# Substitutions in a minibinder against 7,8-dihydroneopterin aldolase

Target, 7,8-dihydroneopterin aldolase from Gammaproteobacteria: MITIRIKDLRLRTYIGFNDDERQKRQDVVINVRFSYMADHAAETDDVKYAVNYRTITKDIIRLVEEGRFMLLERLAAEVLELVMSHPKIGFAEVEVDKPHALRFSDSVSATLSASR

Starting minibinder, 86 residues: QELKVTTAPLKFKQGGYNYYLTITIVFKAKNKKEAREIVKIFAEDLKEMLERAFASLSKKEKKKLVKKGVENFEKEGEKEVKKINN

Predicted complex (target, then binder):
């Protein structure tokens, strides 16, 4: 079993339900890890049998930067659903961090994981 | 002094998947009294956040998870508060 981590993906998106938050793109930091069985890919060294993390990363970037979100956990869920849509993936975890998201906070993050 | 409070995982099932949700809040406080006040304020904000996060669950299950999440946040918050030097 192989675990892949996409670390500290720094993106900008509309995130929040307040009027000013809906009008300006804000920084978010996204961390993803996912696991799949790699017996065939490891045996053959063939990319066609491995989960293509570059494609997943590109799709995440597009989803996040082209989207609009009200809730951190909704953003995390949409990224998670995208990753889990790959049938070989048995487990994924997504963390979304938004600096200065709450009063008196330096940051707030939501982490959502799923397994099948 | 900087505090990092993370809830224990809130576990739920939906659509054939097992889900685990945690929320982490990072903030600064100068002493235990201020830290406790901030934890209380964030607990109120967390309640609203969790009610939205669990909106698709049954009313009964949502209420249970929101209550559990807020109570756990306050417990974890007090653990972090106790680490502050006065």
């Amino acid at each position: 079993m192989i675990t892949i981590r996409i670390k500290d993906l720094r993106l900008r998106t509309y995130i929040g339900f307040n009027d000013d938050e809906r009008q300006k793109r804000q920084d978010v930091v996204i961390n993803v890890r996912f696991s799949y069985m790699a017996d065939h890919a490891a045996e053959t060294d063939d990319v066609k049998y491995a989960v293509n993390y570059r494609t997943i990363t590109k799709d995440i970037i597009r989803l996040v930067e082209e989207g609009r979100f009200m809730l951190l956990e909704r953003l995390a869920a949409e990224v998670l659903e995208l990753v889990m849509s790959h049938p070989k993936i048995g487990f994924a975890e997504v963390e979304v961090d938004k600096p200065h998201a709450l009063r008196f906070s330096d940051s707030v993050s939501a982490t959502l994981s799923a397994s099948r | 002094q900087e505090l990092k409070v993370t809830t224990a995982p809130l576990k739920f099932k939906q659509g054939g998947y097992n889900y685990y949700l945690t929320i982490t809040i990072v903030f600064k406080a100068k002493n235990k009294k201020e830290a406790r006040e901030i934890v209380k304020i964030f607990a109120e904000d967390l309640k609203e956040m969790l009610e939205r996060a669990f909106a698709s669950l049954s009313k009964k299950e949502k209420k249970k998870l929101v209550k559990k999440g807020v109570e756990n946040f306050e417990k974890e918050g007090e653990k972090e508060v106790k680490k502050i030097n006065n």

The site centred on a target strand running from D106 to S115. Binder strand 3 paired with it through backbone hydrogen bonds at N18, Y20, T22, T24 and V26, while the intervening side chains of Y19, L21, I23 and I25 rested against target A114, L112, A110 and V108, respectively. Binder K28 formed a salt bridge with target D106. Binder helix 1 covered the target loop around L102 and F104 and extended to target L71 and E73.

All structures and outcomes here were computed predictions, and none was measured. Each design was compared with the baseline, the best design up to that point.

## Design 1: F42Y

F42Y likely left complex formation unaffected, according to the prediction. In binder helix 1, F42 had rested against target L102, F104 and S105. Tyrosine kept the L102 contact and hydrogen-bonded to the backbone of target R103 and S105, but gave up the packing against F104. Polar gains may have offset nonpolar losses, and the baseline stayed as it was.

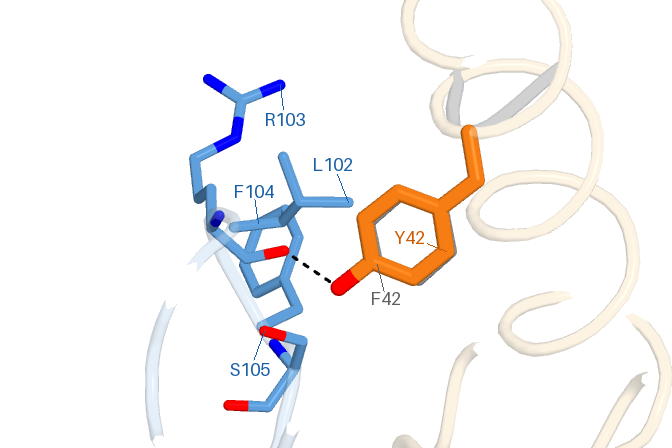
F42Y beside target L102, R103, F104 and S105, with the old side chain gray, the new one orange and target residues blue. Dashes in these pictures mark polar contacts in a single prediction; the description keeps to bonds found in a majority of the models.

## Design 2: T24S

Note re T24S: predicted affinity for the target stayed as it was. Both residues made the same backbone pairing from binder strand 3 to target S109, so the threonine methyl group appeared dispensable here. The substitution was not kept.

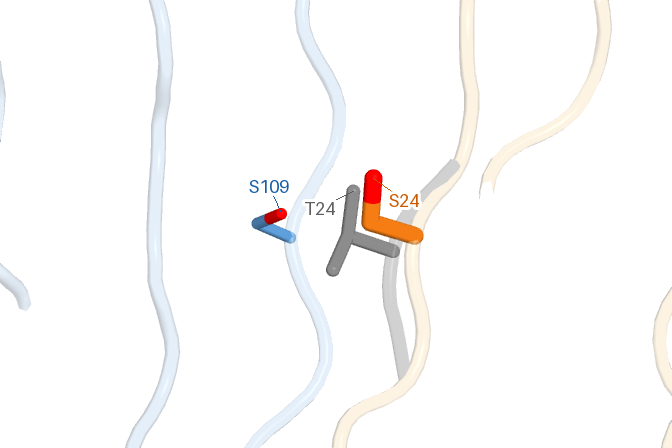
T24S shown with target S109.

## Design 3: Y17A

Y17A against the target: no appreciable predicted effect. Binder Y17, at the start of strand 3, had lain against target M84 and R116, whereas alanine only grazed target S115. The ring's contacts seemed to contribute little overall, and the baseline was unchanged.

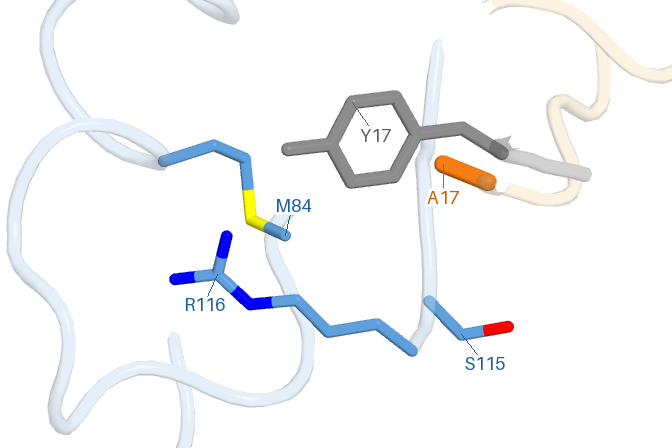
Y17A with target M84, S115 and R116.

## Design 4: V26S

With V26S, the binder was expected to bind the target about as strongly. Serine lost valine's side-chain contact with target D106 but preserved the backbone hydrogen bonds to target D106 and S107. The pairing probably mattered more than the side chain at this end of strand 3. The baseline retained V26.

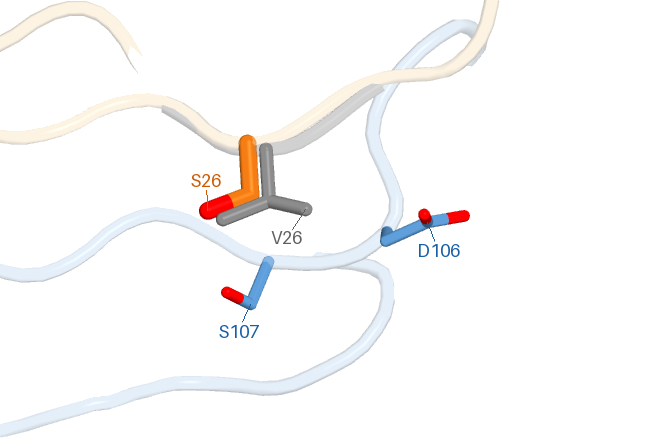
V26S next to target D106 and S107.

## Design 5: I23Y

When the binder took on I23Y, the computed result was essentially no change in binding. Tyrosine maintained the contact with target A110 in the middle of the paired strands and added a hydrogen bond to target E73, while binder A53 lost its backbone hydrogen bond to that glutamate. The larger side chain was accommodated without benefit and was not adopted.

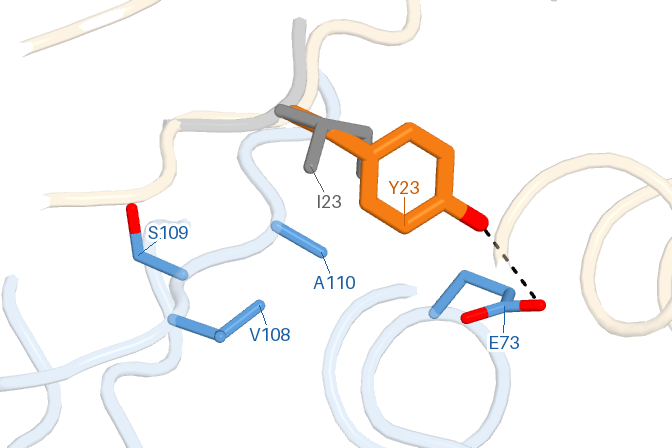
I23Y among target E73, V108, S109 and A110.

## Design 6: Y19E

Y19E was predicted to leave complex formation largely unaffected. Binder Y19 had reached from strand 3 to target L80, L112 and A114, and glutamate kept only the A114 contact. A broad aromatic surface was apparently unnecessary here. The starting design remained the baseline.

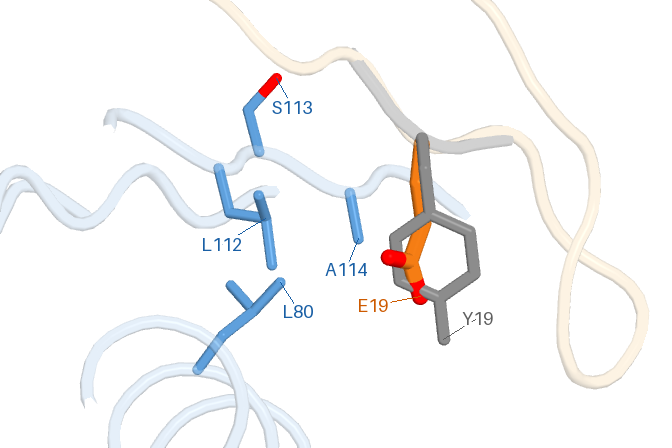
Y19E with target L80, L112, S113 and A114.

## Design 7: T22S

Note re T22S: it improved predicted affinity for the target. Binder position 22, in strand 3, paired with the backbone of target T111 both before and after. Serine keeps threonine's hydroxyl and drops its methyl group, but the contacts did not explain why that helped. T22S was carried forward into the baseline.

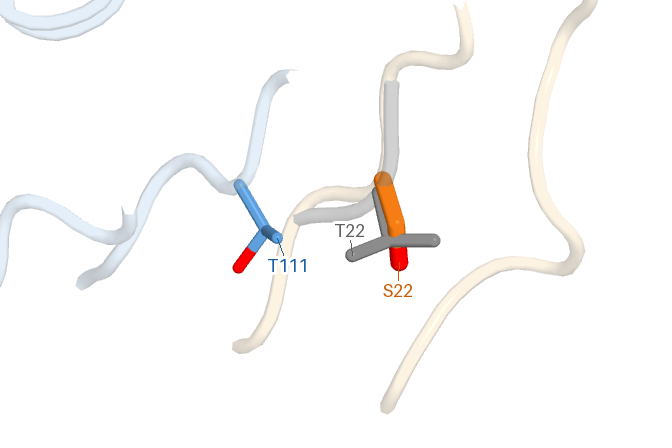
T22S opposite target T111.

## Design 8: F27E

F27E against the target: strongly unfavorable in the prediction. Binder F27, in strand 3, had only brushed target F104, S105 and D106, and the glutamate variant could not be placed reliably on the target. A negative charge near target D106 may have been repelled, or the ring may have supported the binder's own fold. The substitution was dropped.

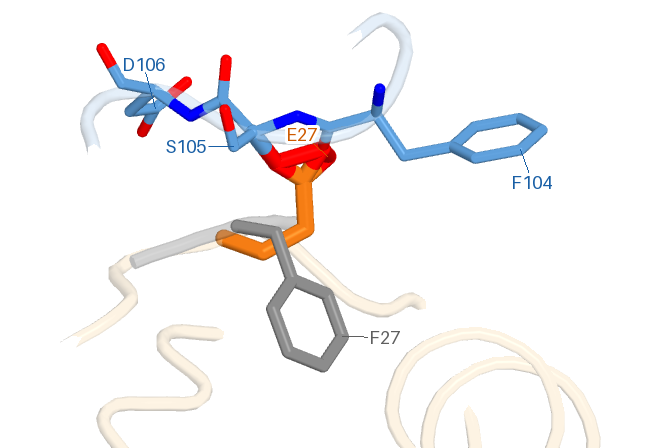
F27E near target F104, S105 and D106.

## Design 9: Y20W/L21A

Edited by Y20W/L21A, the binder was expected to bind far less strongly. In strand 3, binder Y20 had paired with the backbone of target S113, and binder L21 had leaned on target L112. No dependable arrangement of the new complex emerged. Added bulk at position 20, lost hydrophobic contact at position 21, or both could have been responsible, and neither substitution was kept.

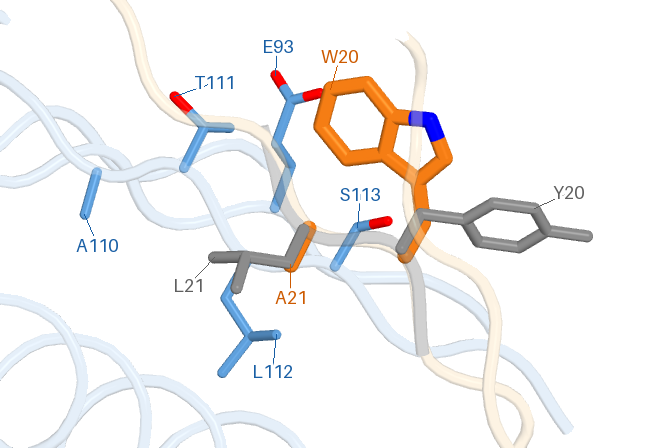
Y20W/L21A with target E93, A110, T111, L112 and S113.

## Design 10: R52F/A53Y

When the binder took on R52F/A53Y, the result was a large loss of predicted binding. Binder R52 and A53, in helix 1, had sat against target L71 and E73, respectively. The variant's placement was too uncertain to assign contacts. The aromatic rings may have crowded this patch, and removing a positive charge near target E73 may also have hurt, but the effects could not be separated. The baseline stood.

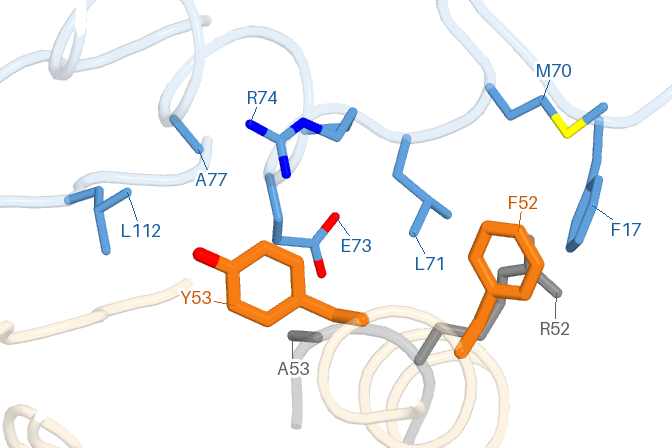
R52F/A53Y with surrounding target residues, including F17, L71, E73 and R74.

## Design 11: I23S

I23S was predicted to disfavor complex formation strongly. Binder I23 had covered target A110, and with serine the binder found no reliable position on the target. Since tyrosine had been tolerated, this position probably needed a sizeable nonpolar surface, which a small polar residue could not supply. I23 was retained.

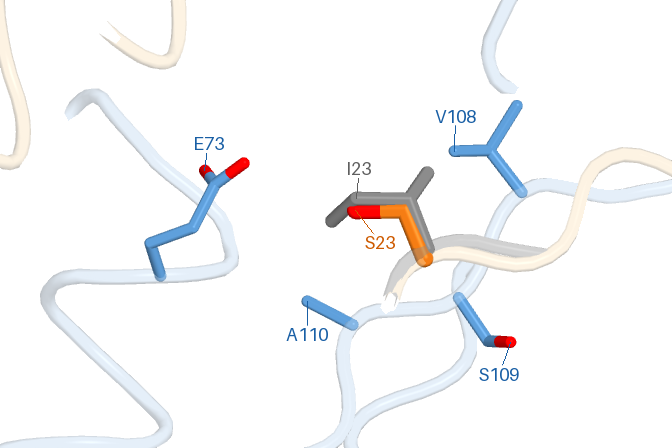
I23S among target E73, V108, S109 and A110.

## Design 12: Y20A

Note re Y20A: it greatly improved computed affinity for the target. Alanine preserved the backbone pairing with target S113, while binder F12 and Y19 lost contact with target L112, so the contacts offered no clear reason for the gain. A bulky ring here may have hindered the strands from settling together. That would fit Y20W/L21A, although that design did not isolate the tryptophan. Y20A joined T22S in the baseline.

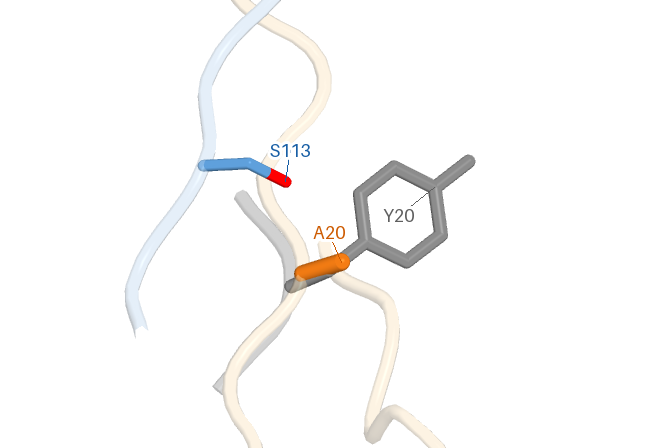
Y20A opposite target S113.

## Design 13: N18P

N18P against the target: predicted to be highly unfavorable. Like asparagine, proline made a backbone hydrogen bond with target S115, and it also pressed against that residue. Binder F12 regained contact with target L112 as well. These contacts did not account for the loss, but proline lacks an amide hydrogen and restricts backbone geometry, so it may have strained this end of strand 3. N18 was retained.

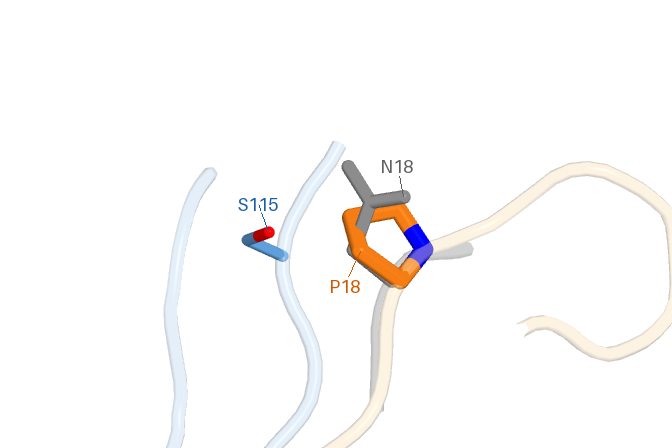
N18P beside target S115.

## Design 14: Y19K/I38K

With Y19K/I38K, the binder was expected to bind the target more strongly. In strand 3, binder K19 kept tyrosine's contact with target A114 but lost the one with target L80. In helix 1, binder I38 had made no consistent target contact, and lysine just reached target F104. Elsewhere, binder F12 and Y17 regained contact with target L112 and M84, respectively.

The added positive charge or a small shift in seating may have helped, but neither lysine was tested alone. Both entered the baseline.

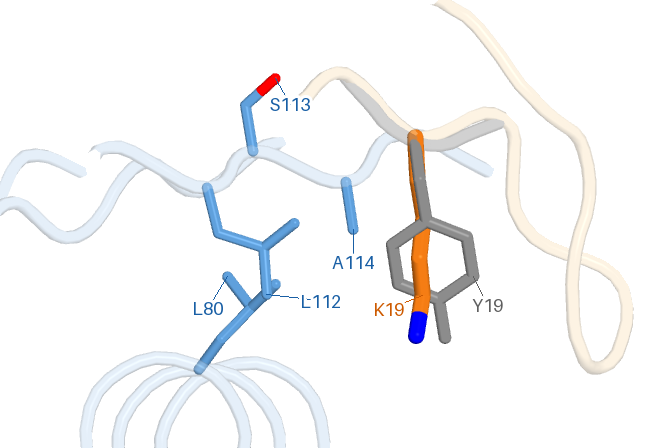
Y19K with target L80, L112, S113 and A114.

## Design 15: F27E on the updated baseline

When this baseline took on F27E, the modelled result was a loss of binding. Where phenylalanine had skimmed target F104, S105 and D106, glutamate settled against S105. Neighboring binder K28 touched target D106 but lost its salt bridge to it. This suggested that the extra negative charge disturbed the local charge pairing, in keeping with design 8. The substitution was again dropped.

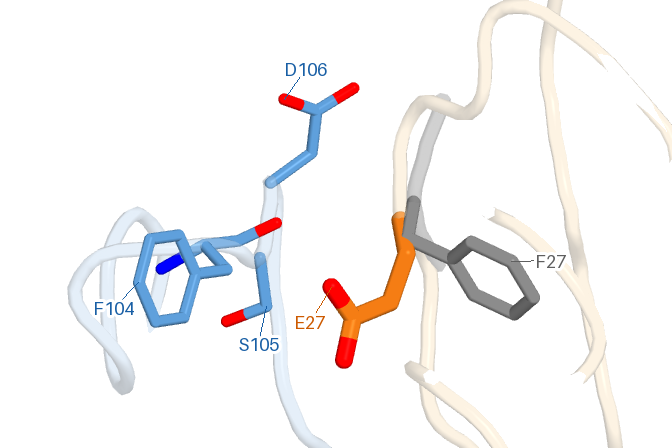
F27E alongside target F104, S105 and D106.

## Design 16: F27H

F27H likely left complex formation unaffected, as modelled. Histidine made the same glancing contacts as phenylalanine with target F104, S105 and D106. A mostly neutral aromatic ring thus seemed sufficient where glutamate had fared poorly. The baseline kept F27.

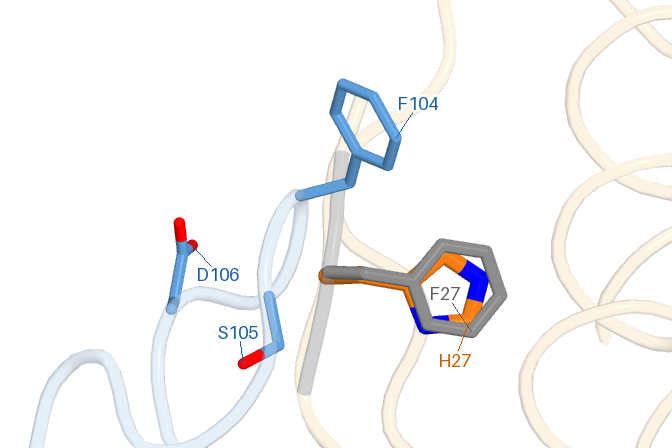
F27H near target F104, S105 and D106.

## The best design

The best design was design 14, carrying Y19K/Y20A/T22S/I38K. It was predicted to bind far better than the starting design, and its interface was modelled with confidence.

Final sequence: QELKVTTAPLKFKQGGYNKALSITIVFKAKNKKEAREKVKIFAEDLKEMLERAFASLSKKEKKKLVKKGVENFEKEGEKEVKKINN

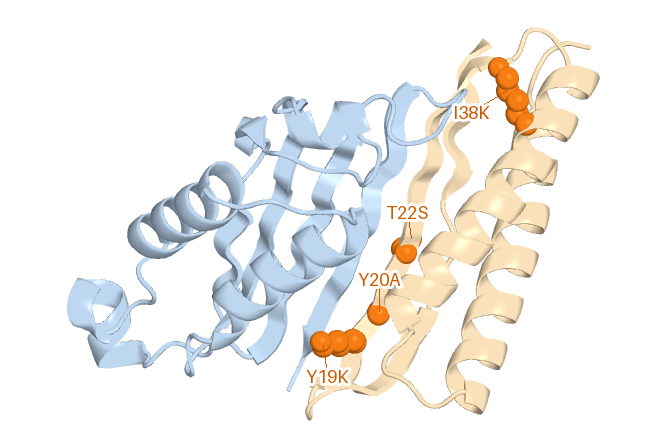
The whole final complex, with the target pale blue, the binder pale orange and the side chains of Y19K/Y20A/T22S/I38K as orange spheres.

## What this target wants from a binder

The predictions favored a binder strand paired along target D106 to S115 through the backbone of binder positions 18, 20, 22, 24 and 26. Small side chains did best at 20 and 22, with alanine at 20 giving the largest gain and serine at 22 also helping. Serine at 24 or 26 made little difference.

Between these positions, binder L21, I23 and I25 supplied hydrophobic contact with target L112, A110 and V108. The evidence was clearest at binder position 23, which accepted isoleucine or tyrosine. Position 21 was changed only in combination, and 25 was never varied. Binder positions 17 and 19 did not need their rings, whereas 27 suited phenylalanine or histidine, next to the salt bridge from binder K28 to target D106.

On helix 1, binder I41, F42 and D45 covered the target loop at L102 to S105, with tyrosine also tolerated at 42. Binder R52 and A53 met target L71 and E73, and the arginine formed a salt bridge with that glutamate in the best design. Lysines at binder positions 19 and 38 were favored as a pair.

The predictions argued against proline at binder position 18, serine at 23 and glutamate at 27, and against the combinations Y20W/L21A and R52F/A53Y.